Designing a minibinder against a GAF domain-containing protein

The target, a GAF domain-containing protein from Pseudomonadota: MHPVYEWHAAPLPADEAKRLQLLRSLDLLDTPHEEVFDRVTRVVAELLQVPVALVSLVDEHRQWFKSRLGLDVCETARDVSFCAYALHSERLLLVEDTHADARFAGNPLVTGAPHVRFYAGVPLRSSGGFVLGTLCAIDTKPRRLSASTQAALCDLAATVEREIVQREAARETREI

The 63-residue starting binder: MSKDEERFERVLELIGDVFDLFFGSDDSSDSSSRRNRRRAYGVIEELLKKYGFPELFDFVRRL

Modelled complex:
Amino acid sequence: MHPVYEWHAAPLPADEAKRLQLLRSLDLLDTPHEEVFDRVTRVVAELLQVPVALVSLVDEHRQWFKSRLGLDVCETARDVSFCAYALHSERLLLVEDTHADARFAGNPLVTGAPHVRFYAGVPLRSSGGFVLGTLCAIDTKPRRLSASTQAALCDLAATVEREIVQREAARETREI
Amino acid sequence: MSKDEERFERVLELIGDVFDLFFGSDDSSDSSSRRNRRRAYGVIEELLKKYGFPELFDFVRRL
């Protein structure tokens, strides 16, 4: 007998309207691929040896992938995304096995295709502390990450955050 | 090309990517530079372990 789990979309982060206004102001959404982000997902995929690595930006109704490795789509719905939950994490959302996590065991991406079993996502913050998205890794097999591998993933996320903060600073200078 | 040679070439490419990520911007702050070095070599050490070349870390660290 397997328990039946209901899926619930993640709650909205605090001050969502300002978060979205900032996200949309950075000229990141719906823009071409850039090597600075693609280099990060490439290293993440190899570091964790996972088939999917993403820089995911969480918009109002979608997550949009500024960088994507191992996926053919540029966005998916926000209300089924693991990244929407990762926005609430202080350091890292680590789901070593979705079947063992009541928050995710009922998720349509777990119970149906692509049958996600592993998720690790590091929130990406603006200089003001708004969480705009995640650097994440996804697999259809359960995985365990050592503390050193988790630290390496967080350090790679810091390079993405640095890029975001630099663009934020450049925008604010022009507005003055 | 043997599997070992392919893995070795791939990990060298990844090490290059890591250097570009942590040192490719023109950030010359002394404390930022030391932090970036620590982070980069932490990532490189993990990559070398995953690819089966942990013994190469001492060599790479001298670069």

The site is mostly helical. The target's Val40, Val43, Leu47, Ala152 and Leu156 form a nonpolar surface, bordered by charged residues including Arg39, Arg42, Glu46, Asp155 and Arg162. The binder meets it with two helices joined by a loop. All structures here are computed, so every binding effect is a prediction, not a measurement.

Each mutant is built on and compared with the template, the best design so far. Mutations always refer to the binder.

1. True or false: L14Q+N36D+K50I would outperform the template? False, the two are predicted to roughly tie, so the template stays. Gln14 loses leucine's contact with the target's Val43, while Asp36 gains a salt bridge to target Arg162 and Ile50 rests against target Gln49. Losses and gains may cancel.

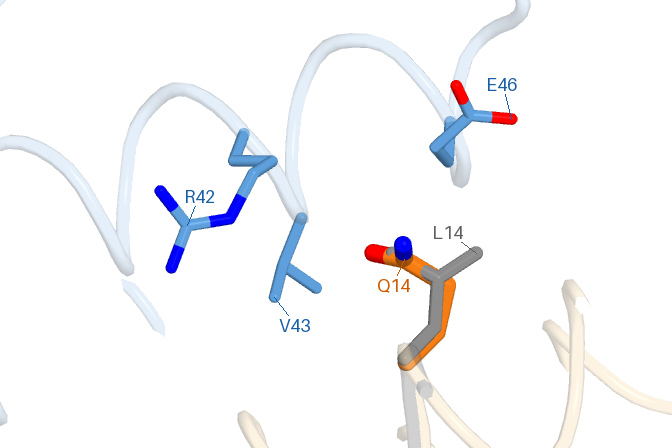
L14Q near target Arg42, Val43 and Glu46, with the old side chain gray, the new one orange and target residues blue. The close-ups each come from a single predicted structure, whose polar contacts are dashed; only those that persist from model to model count as bonds in the text.

2. Does R10E+L14Y+L47F affect predicted binding? It seems to: binding weakens. Glu10 gives up arginine's salt bridge to the target's Glu46. Tyr14 hydrogen-bonds to that glutamate but leaves target Val43, which Phe47 now reaches. The new contacts apparently cannot repay the lost ones.

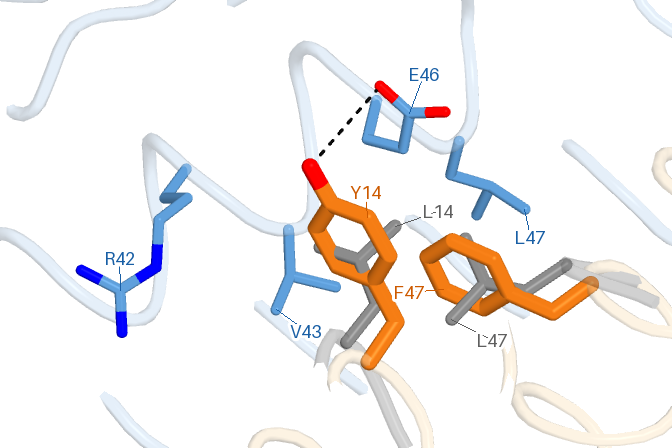
L47F and L14Y near target Val43, Glu46 and Leu47.

3. Does binding get worse or better with S25D+K50Y? Worse, the prediction suggests. Tyr50 leans on the target's Gln49, which lysine only grazed. Asp25 replaces a small neutral loop residue with a negative charge near target Glu163, and repulsion is a plausible cost.

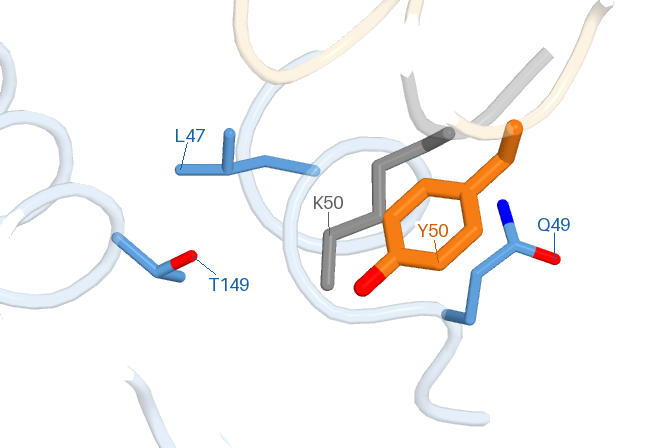
K50Y near target Leu47, Gln49 and Thr149.

4. With D17S+D20E+L21K+K50V, is binding tightened or loosened? Greatly loosened, by the look of the model, which finds no reliable pose. Serine cannot keep Asp17's salt bridges to the target's Arg39 and Arg42. Lysine puts a positive charge where Leu21 lay against target Arg39 and Val40. Either could hurt.

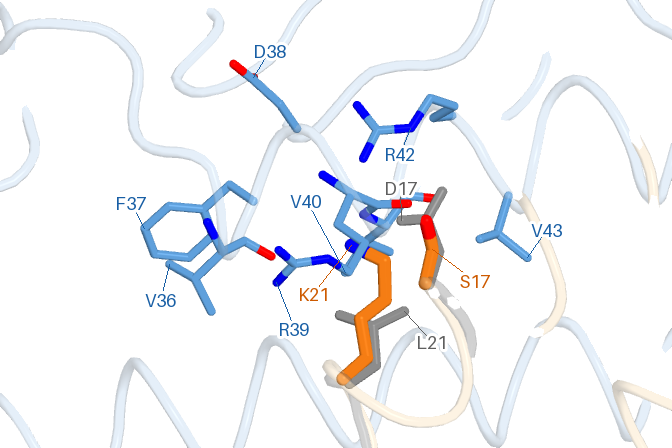
L21K and D17S laid onto the template's pose, near target Arg39, Val40 and Arg42.

5. How would you describe the impact of L14A+D17N+L21F+R39S? Strongly negative in the prediction, with the binder's placement uncertain. Asn17 and Ser39 lack the charges that paired with the target's Arg39, Arg42 and Asp155. Ala14 and Phe21 also reshape the nonpolar face, so the blame cannot be narrowed.

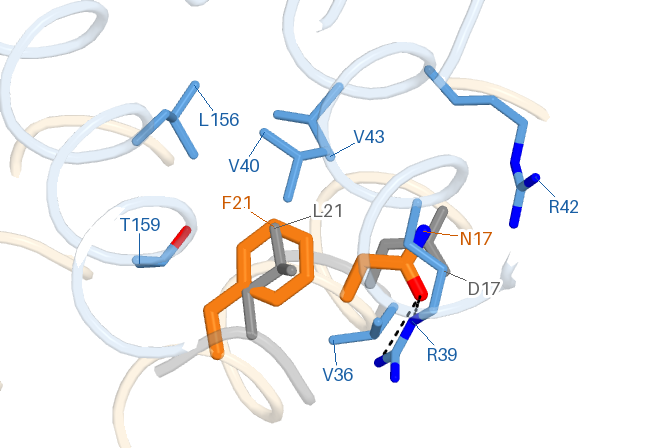
L21F and D17N near target Arg39, Val40 and Arg42.

6. True or false: D17E+R39Y+Y51N would bind better than the template? False, it is expected to fall far short. Glu17 keeps its salt bridges, and Asn51 still hydrogen-bonds to the target's Glu46. Tyr39 touches target Asp155 but cannot form arginine's salt bridge, the clearest loss, though perhaps not the whole explanation.

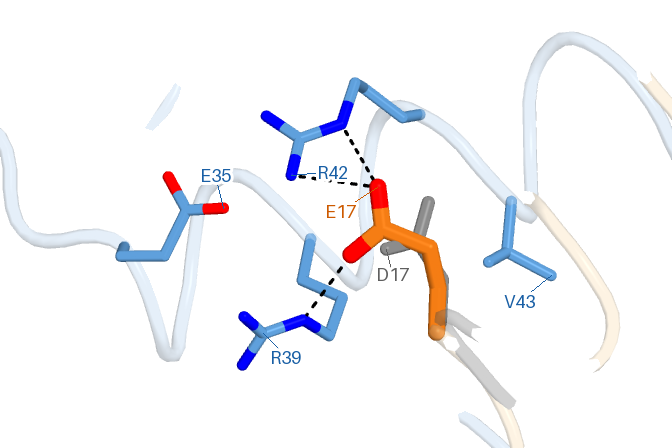
D17E near target Glu35, Arg39 and Arg42.

7. Does L21E+K50F change how the binder binds? It seems to: predicted binding drops sharply, and no dependable pose emerges. The binder's Lys50 made little contact, whereas its Leu21 covered the target's Val40. Burying a charge there is probably costly, although Phe50 may contribute.

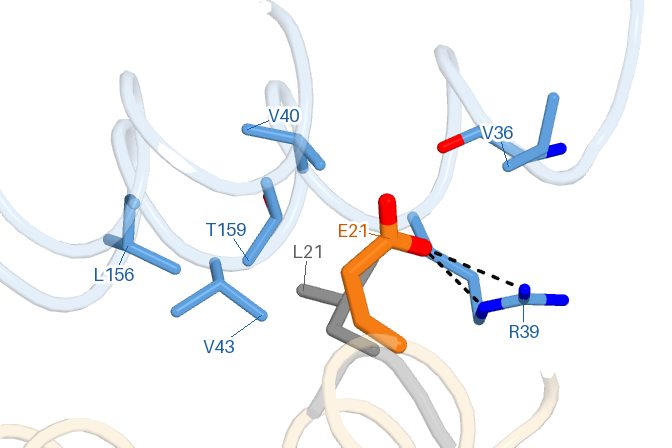
L21E near target Arg39, Val40 and Val43.

8. Is binding worse or better with D20E+L21H+F22Y+K50L? Much worse, most likely, as the model cannot settle on a pose. The binder's Leu21 and Phe22 sat against the target's Val40, Leu156 and Thr159. Histidine and tyrosine bring polar groups that this surface may be unable to satisfy.

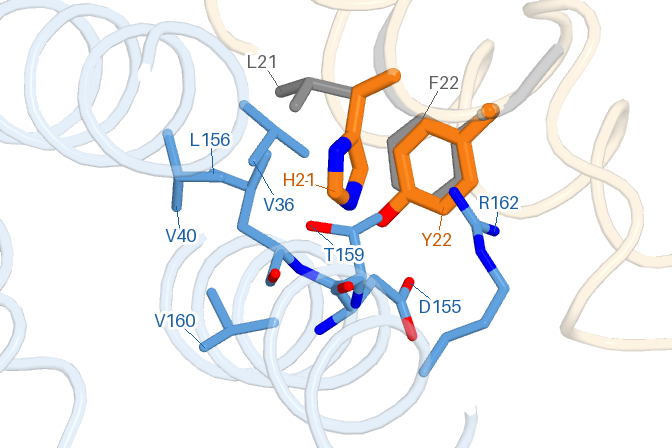
L21H and F22Y laid onto the template's pose, near target Val40, Leu156 and Thr159.

9. Does F22K+Y51A tighten or loosen binding? It is predicted to loosen it greatly, leaving no trustworthy pose. Lys22 might seem a partner for the target's Asp155, but it replaces a ring that also covered target Leu156 and Thr159. Ala51 removes the hydrogen bond to target Glu46.

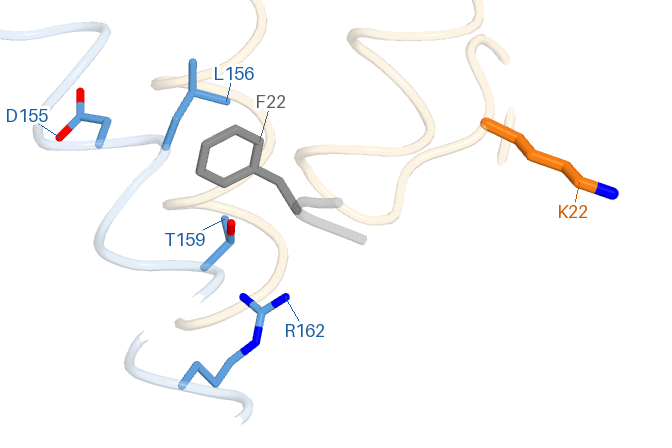
F22K laid onto the template's pose, near target Asp155, Leu156 and Thr159.

10. What is the impact of V18A+F22L+S25N+L47V? Very negative, by the calculation, with no convincing pose. Three nonpolar side chains shrink where they met the target's Val43, Leu156 and Leu47. Greasy chemistry alone seems insufficient if the space is left unfilled.

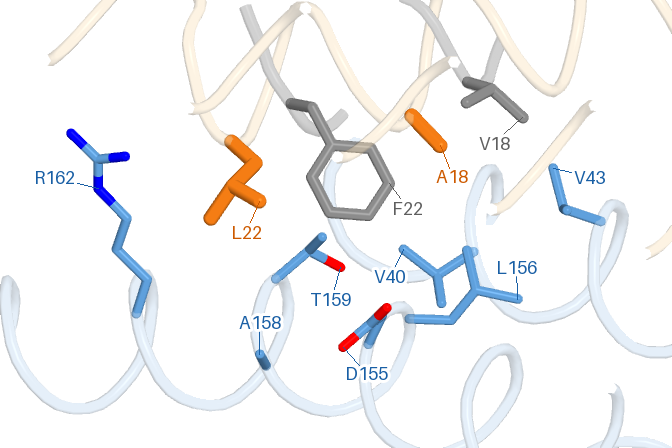
F22L and V18A near target Val43, Leu156 and Thr159.

11. True or false: S33R+E46I would beat the template? True, it is predicted to bind better and becomes the new template. Ile46 loses glutamate's hydrogen bonds to the target's Ser148 and Thr149 but still packs against target Leu47 and Ser148. The binder's Lys50 now meets that leucine too. Arg33 makes no lasting contact, so the gain plausibly comes from removing a charge beside a nonpolar patch.

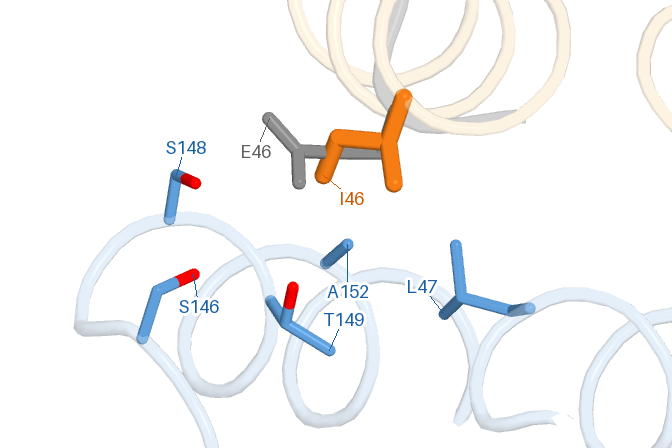
E46I near target Leu47, Ser148 and Thr149.

12. Does D20E+S28L+K50I affect binding? It seems to: predicted binding improves, and all three mutations carry forward. Ile50 adds the target's Gln49 to lysine's contact with target Leu47, perhaps extending the nonpolar patch. Glu20 still touches target Arg39 but loses the salt bridge, and Leu28 has no stable partner. K50I also appeared in the tied first mutant, so it guarantees no gain.

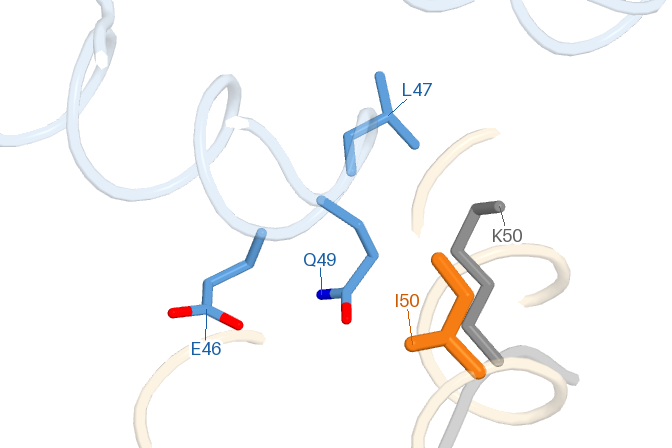
K50I near target Glu46, Leu47 and Gln49.

13. Does binding get worse or better with L12M+L28I+I46E? Far worse, the model indicates. Binder positions 12 and 28 stay clear of the target, while Glu46 regains its hydrogen bonds to target Ser148 and Thr149. With mutant 11, this suggests that those bonds do not repay the cost of partly burying a charge, though neither mutant isolates position 46.

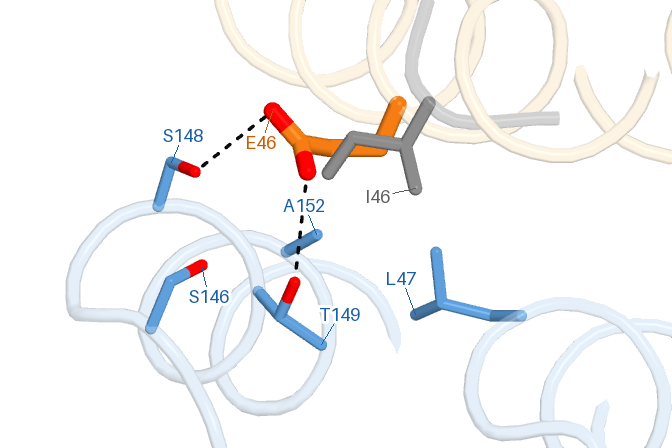
I46E near target Leu47, Ser148 and Thr149.

14. With D17E+E20Y+F22Q, is binding tightened or loosened? Much loosened, by the look of the prediction, and the pose is unresolved. Glu17 preserves the charge, while Tyr20 removes an acid beside the target's Arg39. Gln22 swaps the ring against target Leu156 for a polar amide, a likely problem.

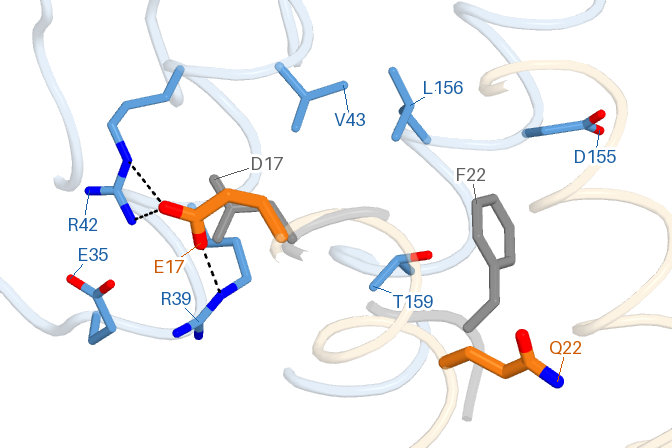
D17E and F22Q near target Arg39, Arg42, Leu156 and Thr159.

15. How would you describe the impact of L14A+E20K+Y51F? Negative, as modelled. Ala14 no longer reaches the target's Val43, and Lys20 sets a positive charge beside target Arg39. Phe51 trades a hydrogen bond to target Glu46 for packing. Lost contact and repulsion could both matter.

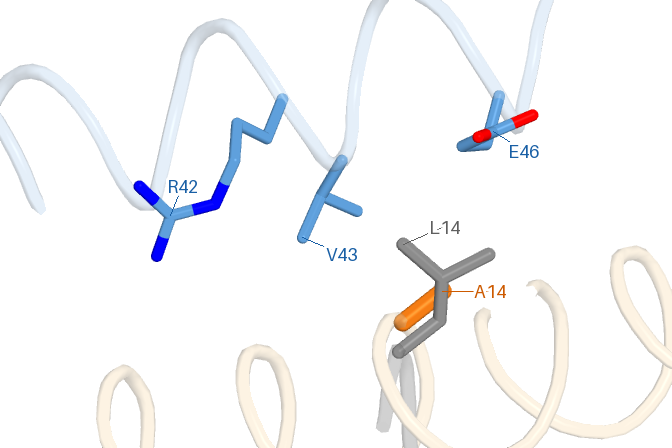
L14A near target Arg42, Val43 and Glu46.

16. True or false: V18D+F22W+I50V would outperform the template? False, it is predicted to do far worse, with no clear pose. Asp18 introduces charge where valine met the target's Val43. Trp22 may be too bulky for phenylalanine's place, and Val50 offers less surface to target Leu47 and Gln49.

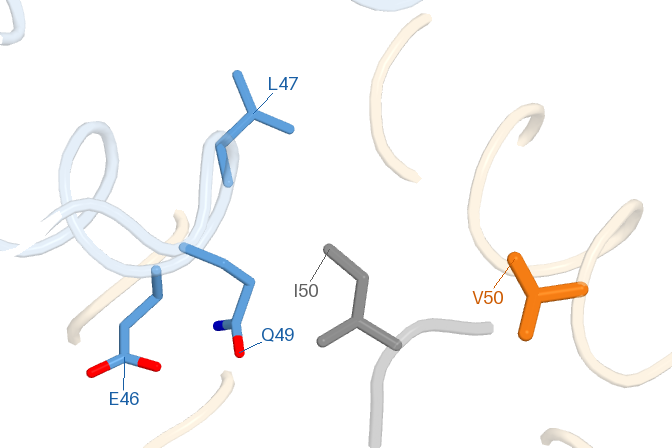
I50V laid onto the template's pose, near target Glu46, Leu47 and Gln49.

17. Does E20L+F22L+V43N alter binding? It seems to: computed binding weakens greatly, and the binder finds no assured position. Leu20 drops the acid near the target's Arg39. Leu22 and Asn43 make the residues facing target Leu156 smaller and more polar, respectively, probably spoiling the fit.

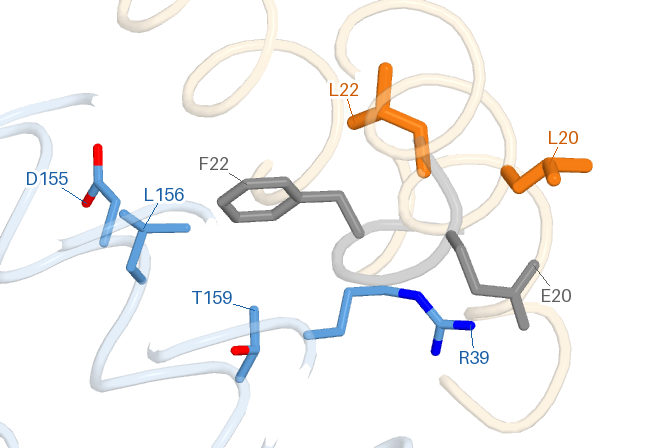
F22L and E20L laid onto the template's pose, near target Arg39, Asp155 and Leu156.

18. Is binding worse or better with F23L+D27S+S32E+Y51F? Better, the model suggests, and this becomes the template. Binder positions 27 and 32 previously had no lasting target contact. Now Ser27 hydrogen-bonds to the target's Arg162 and Gln166, Glu32 forms a salt bridge with that arginine, and the binder's Leu28 rests against it. This network is the likeliest source of the gain, since Leu23 stays off the target and Phe51, packing against target Glu46, also appeared in the weaker mutant 15.

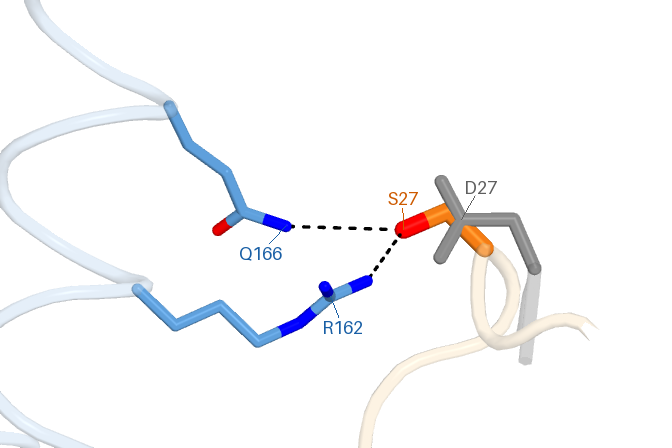
D27S near target Arg162 and Gln166.

19. Does F22M+E32S+L47V+F51L tighten or loosen binding? It loosens it greatly, by the look of the model. Met22 keeps phenylalanine's partners, but Val47 and Leu51 pull back from the target's Glu46. Ser32 loses the salt bridge to target Arg162. The binder's Ser25, Ser27 and Leu28 also let go of that arginine, which a regained backbone hydrogen bond from binder Leu21 apparently cannot offset.

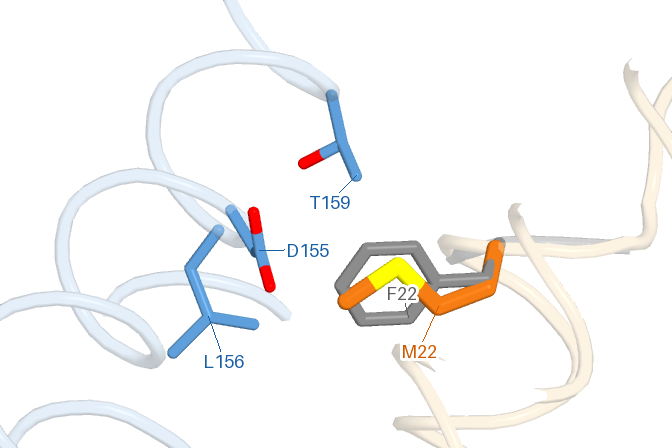
F22M near target Asp155, Leu156 and Thr159.

The best design is mutant 18, which carries D20E+F23L+D27S+S28L+S32E+S33R+E46I+K50I+Y51F. It has a confidently modelled interface and is predicted to bind far better than the starting binder.

Its sequence: MSKDEERFERVLELIGDVFELFLGSDSLSDSERRRNRRRAYGVIEILLKIFGFPELFDFVRRL

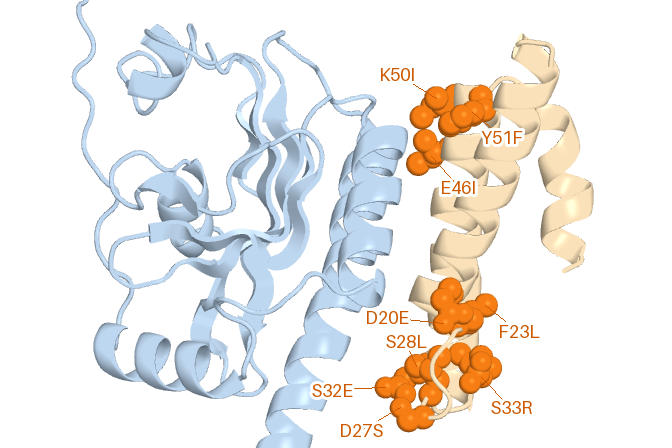
The final complex, with the target pale blue, the binder pale orange and side chains that differ from the start shown as orange spheres.

What does this target want? Mutations always came in groups, so these preferences are inferences. The predictions favor a closely fitted nonpolar center, with the binder's Leu14, Val18, Leu21, Phe22 and Val43 against the target's Val40, Val43, Ala152, Leu156 and Thr159. Every mutant replacing Leu21 or Phe22 is predicted to fare far worse, even with nonpolar substitutes. Alongside, they favor the binder's Ile46, Leu47 and Ile50 around target Leu47.

At the rim, they favor complementary charges: binder Arg10 with target Glu46, an acid at binder 17 with target Arg39 and Arg42, and binder Arg39 with target Asp155. Around target Arg162, they favor Glu32 and hydrogen-bonding serines at binder positions 25 and 27. They disfavor charged, polar or resized residues in the center, glutamate at binder 46, and like charges placed near the target's Arg39 or Glu163.